User: Here are the two chains.

The target, the chaperone modulatory protein CbpM from Betaproteobacteria: MLLASQLTIPTKEATMQSSPFIELNEVAQLCQLDQEDLKELLDYGTIPVVASDSDDVCIPSTSLEALQKASQIRRDYALDLFTMAILVNYLERISELERTNSKLRDEVAQCSN

The starting binder, an 88-residue minibinder: SENERILETAKVLSEMQKDISEMSEEEKKENKPFVKAYYKLNANFGAMLLDLGIPFPFDFDLDLIDLDATIEEVKEALRKYKEKRANR

Structure prediction before any mutation:
């Protein structure tokens, strides 16, 4: 009989939306990529990765949209994974620029009212 | 949707072209895989637009050192398209 000093196992506080990250298995499924392809893609270093508490590699959920778009473009144009990694970087840049422009336009419109 | 992907691809090509236009010839040689990725994407995107009948205003750079057959086919197709519009 082995007993670790156990508290209540539920980690409700630990699972409260402190940071939305997605583990690589789910990323591969959502982006329709083989796990080997996803690992090669991440090795190019264009996509931020973080280690979770369980030593699993995750990506920020904000990168998922760019990955899904890049995967669709890769399939549409028969591109290699290196080109896809570049696409992800530019798609994230464009998304951030558009978000920033949208916020600035909204602030200007509110000041004009 | 397919229109959203077309627009997003055009935005990416525009940003890549801007970055490449700011590169010196030495930087282009140092970043050859990136430059080749741009031209491959640009050529494949142009071929897709031509198949859909959409006018293609993008500049095609013909100075690729290691052109593949897909790129050459797109360049030829776009040249023929421009000739048809000029002869209209």

How does this design sit on the target?

Model: Every structure and binding outcome here is a computed prediction, untested by experiment. The binder's helix 1 lays V12 against the target's L87, Y90 and L91, while its R5, E8, K11 and D19 form salt bridges with the target's D76, K69, E98 and R93, respectively. Its helix 3 runs from the target's F82 and I86 to L79 and Y77. Each step makes replacements in the binder and is compared with the reference, the best design so far.

User: How would D19→S with P33→D change the interaction with the target?

Model: It would weaken it greatly, according to the prediction. In helix 1, D19 hydrogen-bonds to the target's Y90 and pairs with R93; in helix 3, P33 rests on the target's F82. The variant has no reliable placement, so its contacts are unknown. Serine gives up the charge, and aspartate is a poor partner for an aromatic face, so either could contribute.

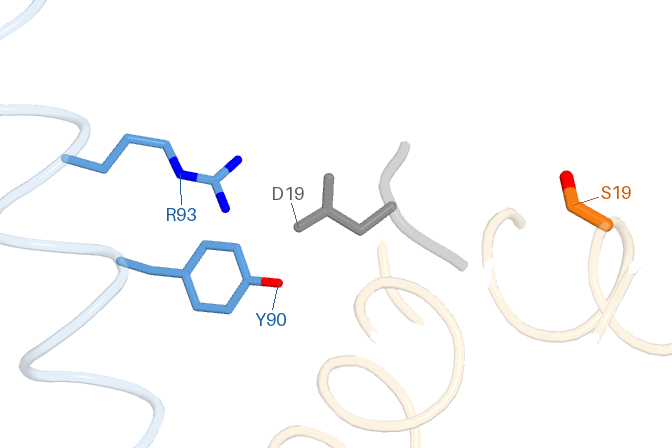
D19→S near the target's Y90 and R93, overlaid on the reference pose, with the old side chain gray, the new one orange and target residues blue. In every panel, a dashed line is a polar contact in that particular model; the text counts only contacts that most of the models share.

User: For E8→Y with K11→W, which way does binding move?

Model: Sharply downward, as modelled, with no dependable pose. These helix 1 residues both pack and pair: E8 with the target's L91 and K69, K11 with its I94 and E98. Aromatic rings offer more nonpolar surface but cannot keep either salt bridge, which may explain the drop.

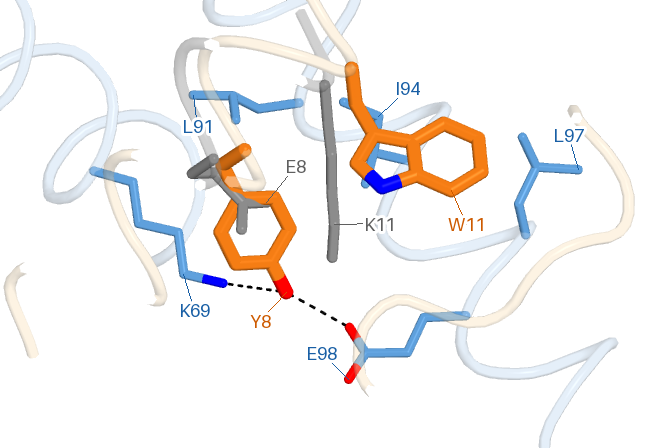
E8→Y and K11→W with the target's K69, L91, I94, L97 and E98.

User: Is the variant with R5→Q, V12→L and M48→L going to bind worse?

Model: Yes, it is predicted to be far worse, and its position is uncertain. Glutamine removes the charge facing the target's D76. Leucine may crowd the spot V12 fills among the target's L87, Y90 and L91, and in helix 3 it is less adaptable than M48 against the target's Y77. These effects cannot be separated.

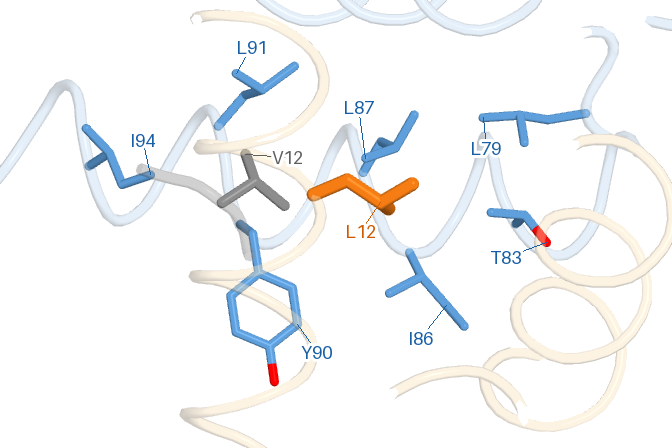
V12→L overlaid on the reference pose, with target residues including L87, Y90 and L91.

User: Briefly: P33→R, N44→T and K80→E, and binding?

Model: The set impairs predicted binding and leaves the pose unresolved. The binder's P33 touches the target's F82, and N44, also in helix 3, hydrogen-bonds to the backbone of the target's Y77. K80, in the binder's helix 4, has no lasting contact. The old contacts do not reveal which replacement matters.

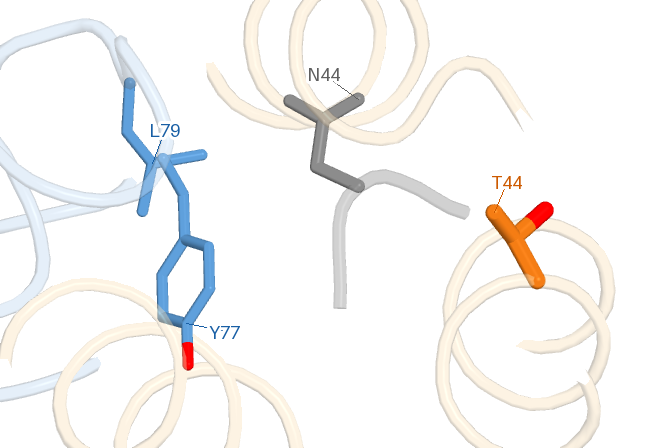
N44→T overlaid on the reference pose, beside the target's Y77 and L79.

User: Is binding worse or better with D19→E, F34→V and A37→Q?

Model: Much worse, by the prediction, with no settled arrangement. Glutamate keeps the charge at 19 but lengthens the reach. In helix 3, valine removes the ring lying on the target's I86 and Y90, while glutamine adds bulk where A37 meets the target's T83. Any of these might spoil the fit.

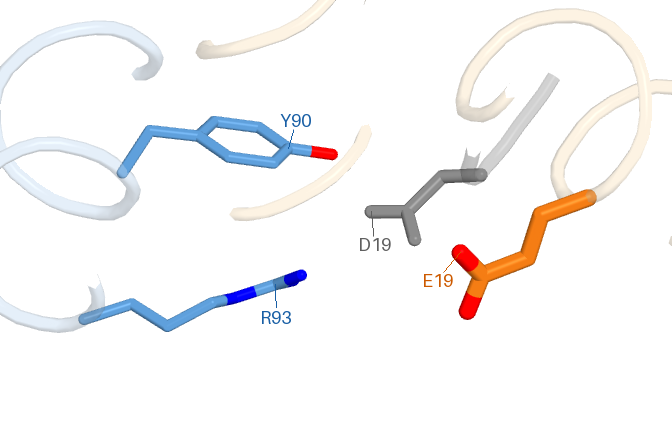
D19→E overlaid on the reference pose, near the target's Y90 and R93.

User: What would E15→K with L41→M do to the interaction?

Model: It is expected to weaken it severely, and no trustworthy pose emerges. E15, in helix 1, lies on the target's Y90 and I94 and pairs with R93, which lysine could repel. Methionine also reshapes the helix 3 side chain that meets the target's Y77 and L79.

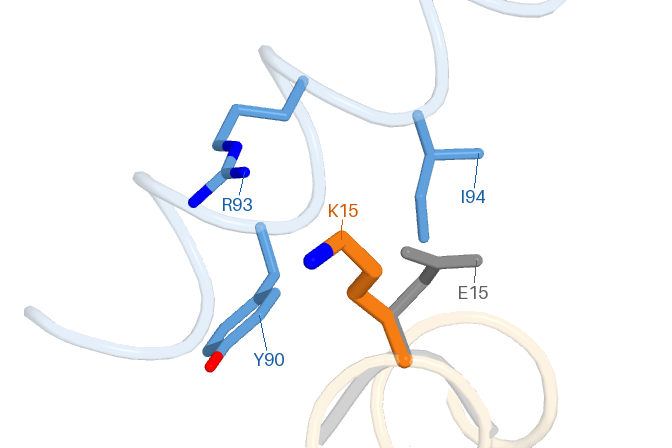
E15→K with the target's Y90, R93 and I94.

User: Which direction does binding take with D19→E and N44→D?

Model: Steeply downward in the prediction, without a clear docking position. Aspartate at 44 cannot donate a side-chain hydrogen bond to the backbone of the target's Y77. Glutamate at 19 appears in another large loss, hinting that length matters beside the target's Y90 and R93, though it is never tested alone.

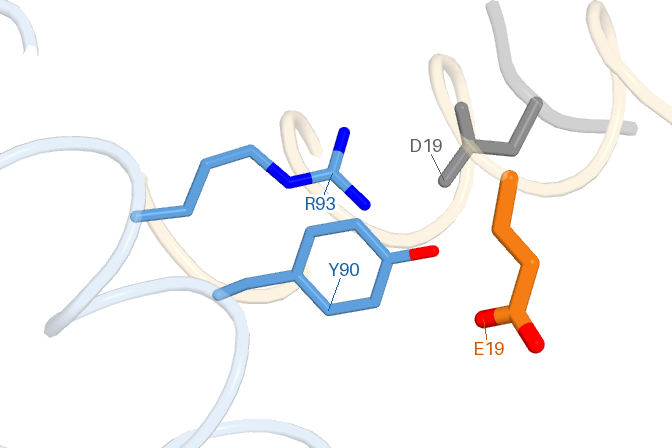
D19→E overlaid on the reference pose, alongside the target's Y90 and R93.

User: Will P33→R with A37→S bind worse?

Model: No, better, as computed, and this becomes the reference. S37 keeps alanine's packing on the target's T83 and adds a hydrogen bond to it, plausibly because a small hydroxyl fits this close approach. R33 still packs on the target's F82, while the binder's T9 loses its hydrogen bond to the target's Y77. P33→R also appears in an earlier setback, so its effect may depend on its companions.

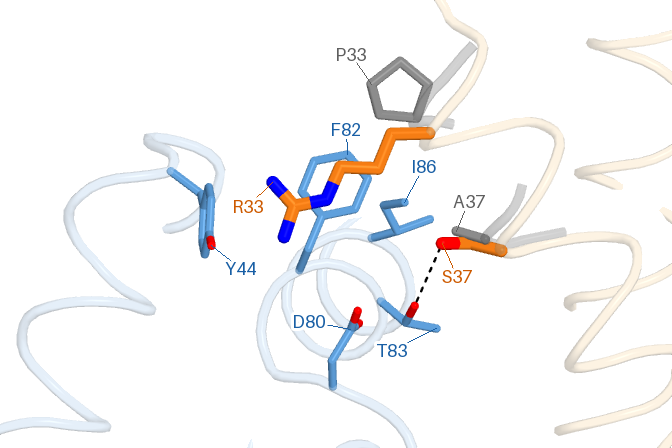
A37→S and P33→R with the target's Y44, D80, F82, T83 and I86.

User: In short, K11→Y plus D19→I and binding?

Model: They impair it badly in the model, which cannot place the binder with confidence. Both remove charges from helix 1, ruling out the salt bridges to the target's E98 and R93. Isoleucine also has no group to hydrogen-bond with the target's Y90. Extra nonpolar surface apparently does not compensate.

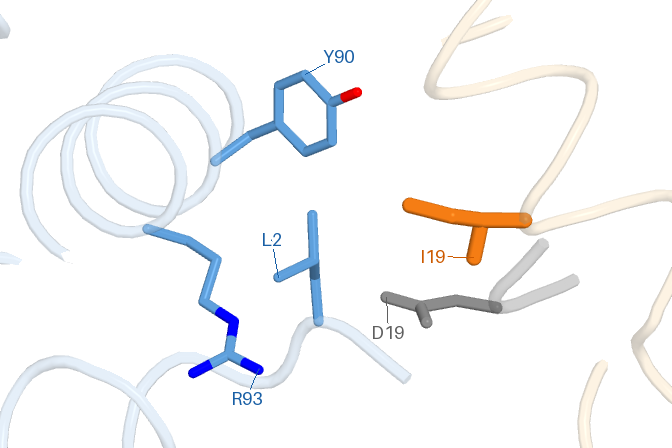
D19→I with the target's L2, Y90 and R93.

User: Worse or better with E8→D and F60→Q?

Model: Better, the prediction says, and both are carried forward. D8 keeps the salt bridge to the target's K69 and the packing on L91, so a shorter acid suffices. Position 60, in a binder loop, has no persistent target contact before or after. The contacts do not explain the gain or show which replacement supplies it.

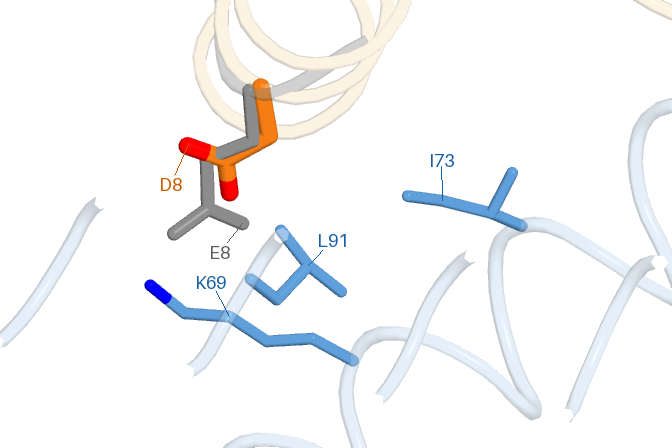
E8→D with the target's K69, I73 and L91.

User: How would R5→I with R33→V affect the interaction?

Model: It would weaken it considerably, as modelled. I5 still touches the target's Q72 but loses both the packing and the salt bridge with D76. V33 stays on the target's F82, and the binder's K40 picks up packing on the target's L79. The lost charge pair is the likeliest cause, although position 33 changes too.

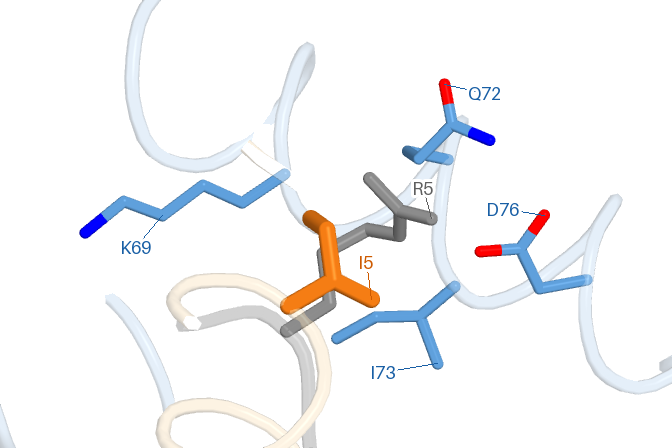
R5→I with the target's K69, Q72, I73 and D76.

User: For E15→D with F34→I, does binding go up or down?

Model: Far down, by the computation, and the pose is unreliable. In the current reference, E15 packs on the target's Y90 and I94 without its earlier salt bridge, so shortening it may sacrifice packing. Isoleucine at 34 stays nonpolar but lacks the broad ring that covers the target's I86 and Y90.

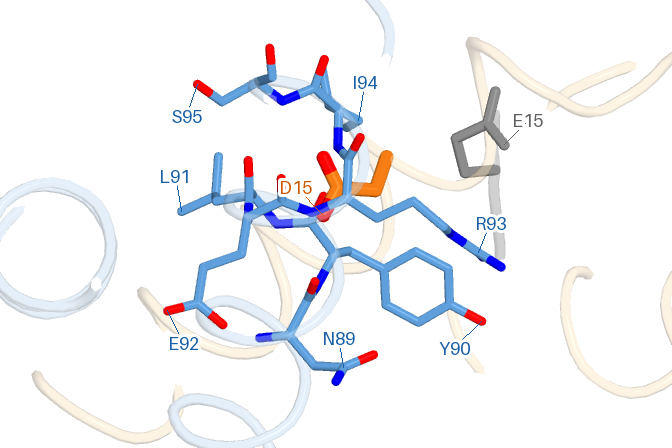
E15→D overlaid on the reference pose, with target residues including Y90, R93 and I94.

User: Is a variant with D8→Q, R33→E and F34→Y going to bind worse?

Model: Yes, much worse in the prediction, with no convincing placement. Glutamine cannot form the salt bridge to the target's K69 that either acid makes. Glutamate reverses the charge beside the target's F82, and tyrosine adds a hydroxyl near its I86 and Y90. Each is a possible cost.

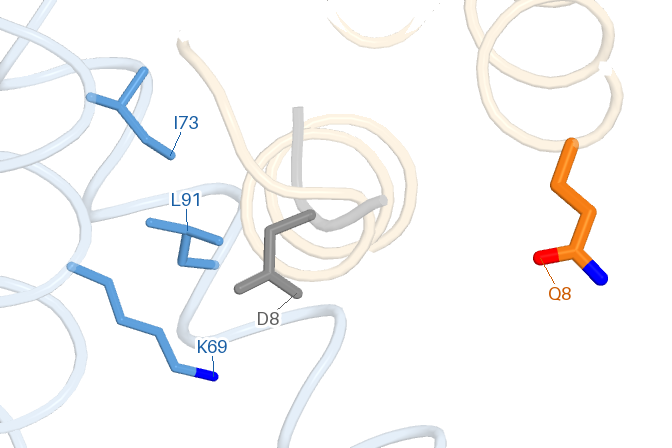
D8→Q overlaid on the reference pose, with the target's K69, I73 and L91.

User: Briefly, what do R5→Y and E15→Y do to binding?

Model: They strongly impair predicted binding, leaving the binder's position in doubt. Tyrosine at 5, like glutamine and isoleucine, offers no positive charge to the target's D76. At 15, a rigid ring may fit against the target's Y90 and I94 less well than flexible glutamate.

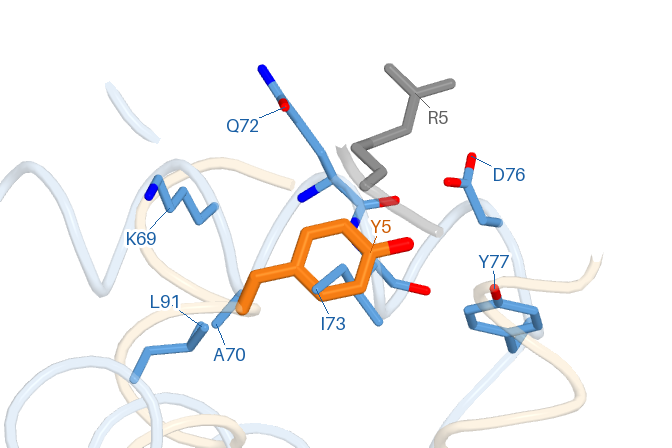
R5→Y overlaid on the reference pose, with target residues including Q72, I73 and D76.

User: Is binding worse or better with E15→L and R33→K?

Model: It is predicted to be far worse, with no firm pose. Leucine could in principle pack on the target's Y90 and I94, and lysine keeps the positive charge by its F82, so the contacts offer no clear explanation. Glutamate's combination of length and charge may matter near the target's R93.

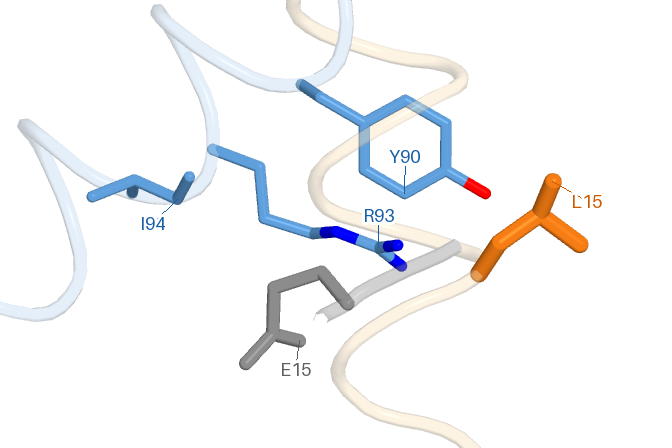
E15→L overlaid on the reference pose, with the target's Y90, R93 and I94.

User: How would T9→S with F34→Y change the interaction?

Model: It would weaken it greatly in the model, and the placement becomes uncertain. Serine removes a methyl from the helix 1 residue touching the target's Y77. Tyrosine at 34 again accompanies a large loss, perhaps because its hydroxyl is hard to accommodate by the target's I86 and Y90.

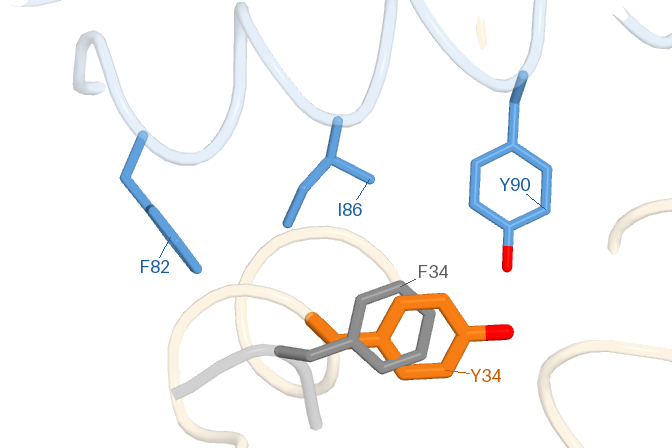
F34→Y overlaid on the reference pose, with the target's F82, I86 and Y90.

User: Which way does binding shift with K32→S, F34→L and M48→I?

Model: Sharply downward, as predicted, without a credible pose. All lie in helix 3, where K32 makes no regular target contact. Leucine removes the ring at 34, and branched isoleucine may not follow the target's Y77 as methionine does. Every substitute for F34 accompanies a large loss, though always with other replacements.

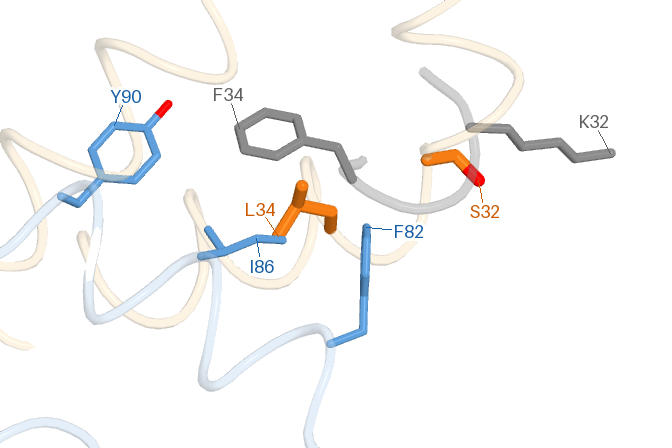
F34→L and K32→S overlaid on the reference pose, with the target's F82, I86 and Y90.

User: Will T9→I, D19→S and R33→W together bind worse?

Model: Yes, the expected binding is far worse, and the pose is undetermined. Isoleucine adds bulk by the target's Y77, as tryptophan does by its F82. Serine again removes the charge facing the target's R93, a plausible contributor given how other variants at 19 fare.

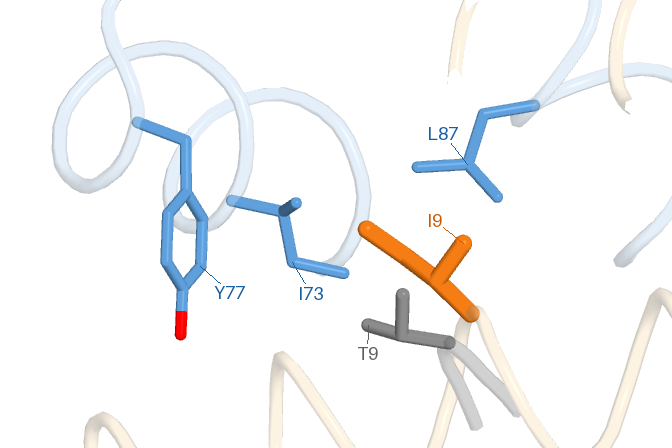
T9→I with the target's I73, Y77 and L87.

User: In brief: E2→M, R5→K and N44→T, and binding?

Model: They improve predicted binding, and all enter the reference. K5 keeps the salt bridge to the target's D76 and packs on its Q72 and now I73. M2, in helix 1, only grazes the target's Y77, while T44 packs on that residue without asparagine's backbone hydrogen bond.

The surrounding contacts shift too. The binder's A47 reaches the target's Y77, M48 reaches I73, and L41 moves from Y77 and L79 to T83, while the binder's T9 leaves Y77. This repacking may underlie the gain, but no replacement is isolated, and N44→T also belongs to an earlier losing set.

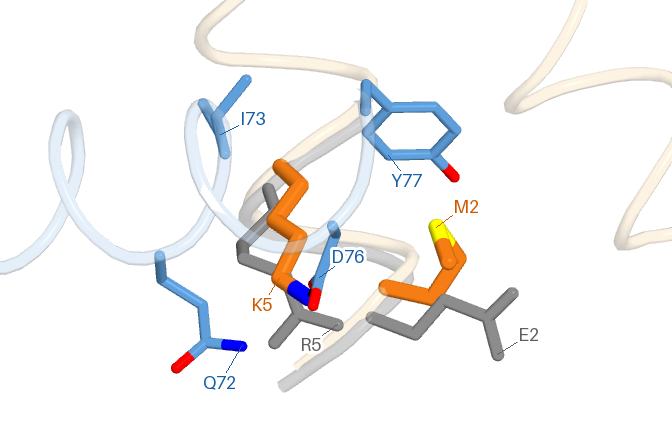
R5→K and E2→M with the target's Q72, I73, D76 and Y77.

User: Which design comes out best overall?

Model: The one carrying E2→M, R5→K, E8→D, P33→R, A37→S, N44→T and F60→Q. Its predicted binding is far better than the starting design's, and its interface is modelled with confidence.

Its sequence: SMNEKILDTAKVLSEMQKDISEMSEEEKKENKRFVKSYYKLNATFGAMLLDLGIPFPFDQDLDLIDLDATIEEVKEALRKYKEKRANR

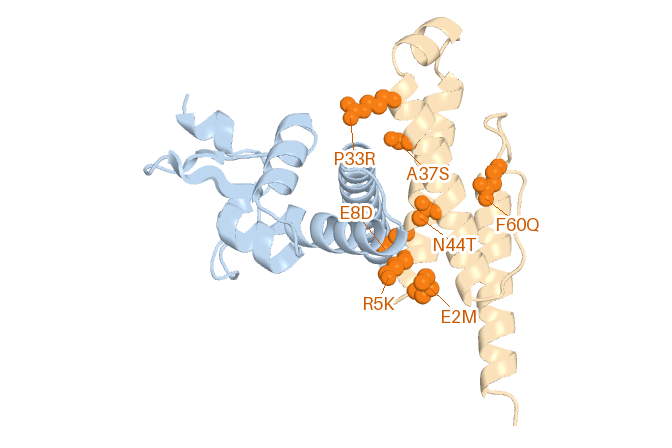
The final complex, with the target pale blue, the binder pale orange and side chains differing from the start as orange spheres.

User: What does this target want from a binder?

Model: The predictions favor a compact nonpolar center bordered by matched charges. The binder's V12, M16 and F34 cover the target's I86, L87, Y90, L91 and I94. Along helix 1, the preferred pattern is a positive residue at 5 for the target's D76, an acid at 8 for K69, lysine at 11 for E98, glutamate at 15 against Y90 and I94, and aspartate at 19 for Y90 and R93.

Along helix 3, the favored design sets S37 and L41 against the target's T83, and T44, A47 and M48 around its Y77. The binder's R33 packs on the target's F82 and hydrogen-bonds to Y44, its K40 pairs with the target's D80, and its D51 hydrogen-bonds to the target's Y77.

The predictions argue against trading helix 1's interface charges for neutral or aromatic groups, replacing F34, or assuming that a similar side chain will serve at 12, 15 or 19. Since every step combines replacements, these preferences remain inferences.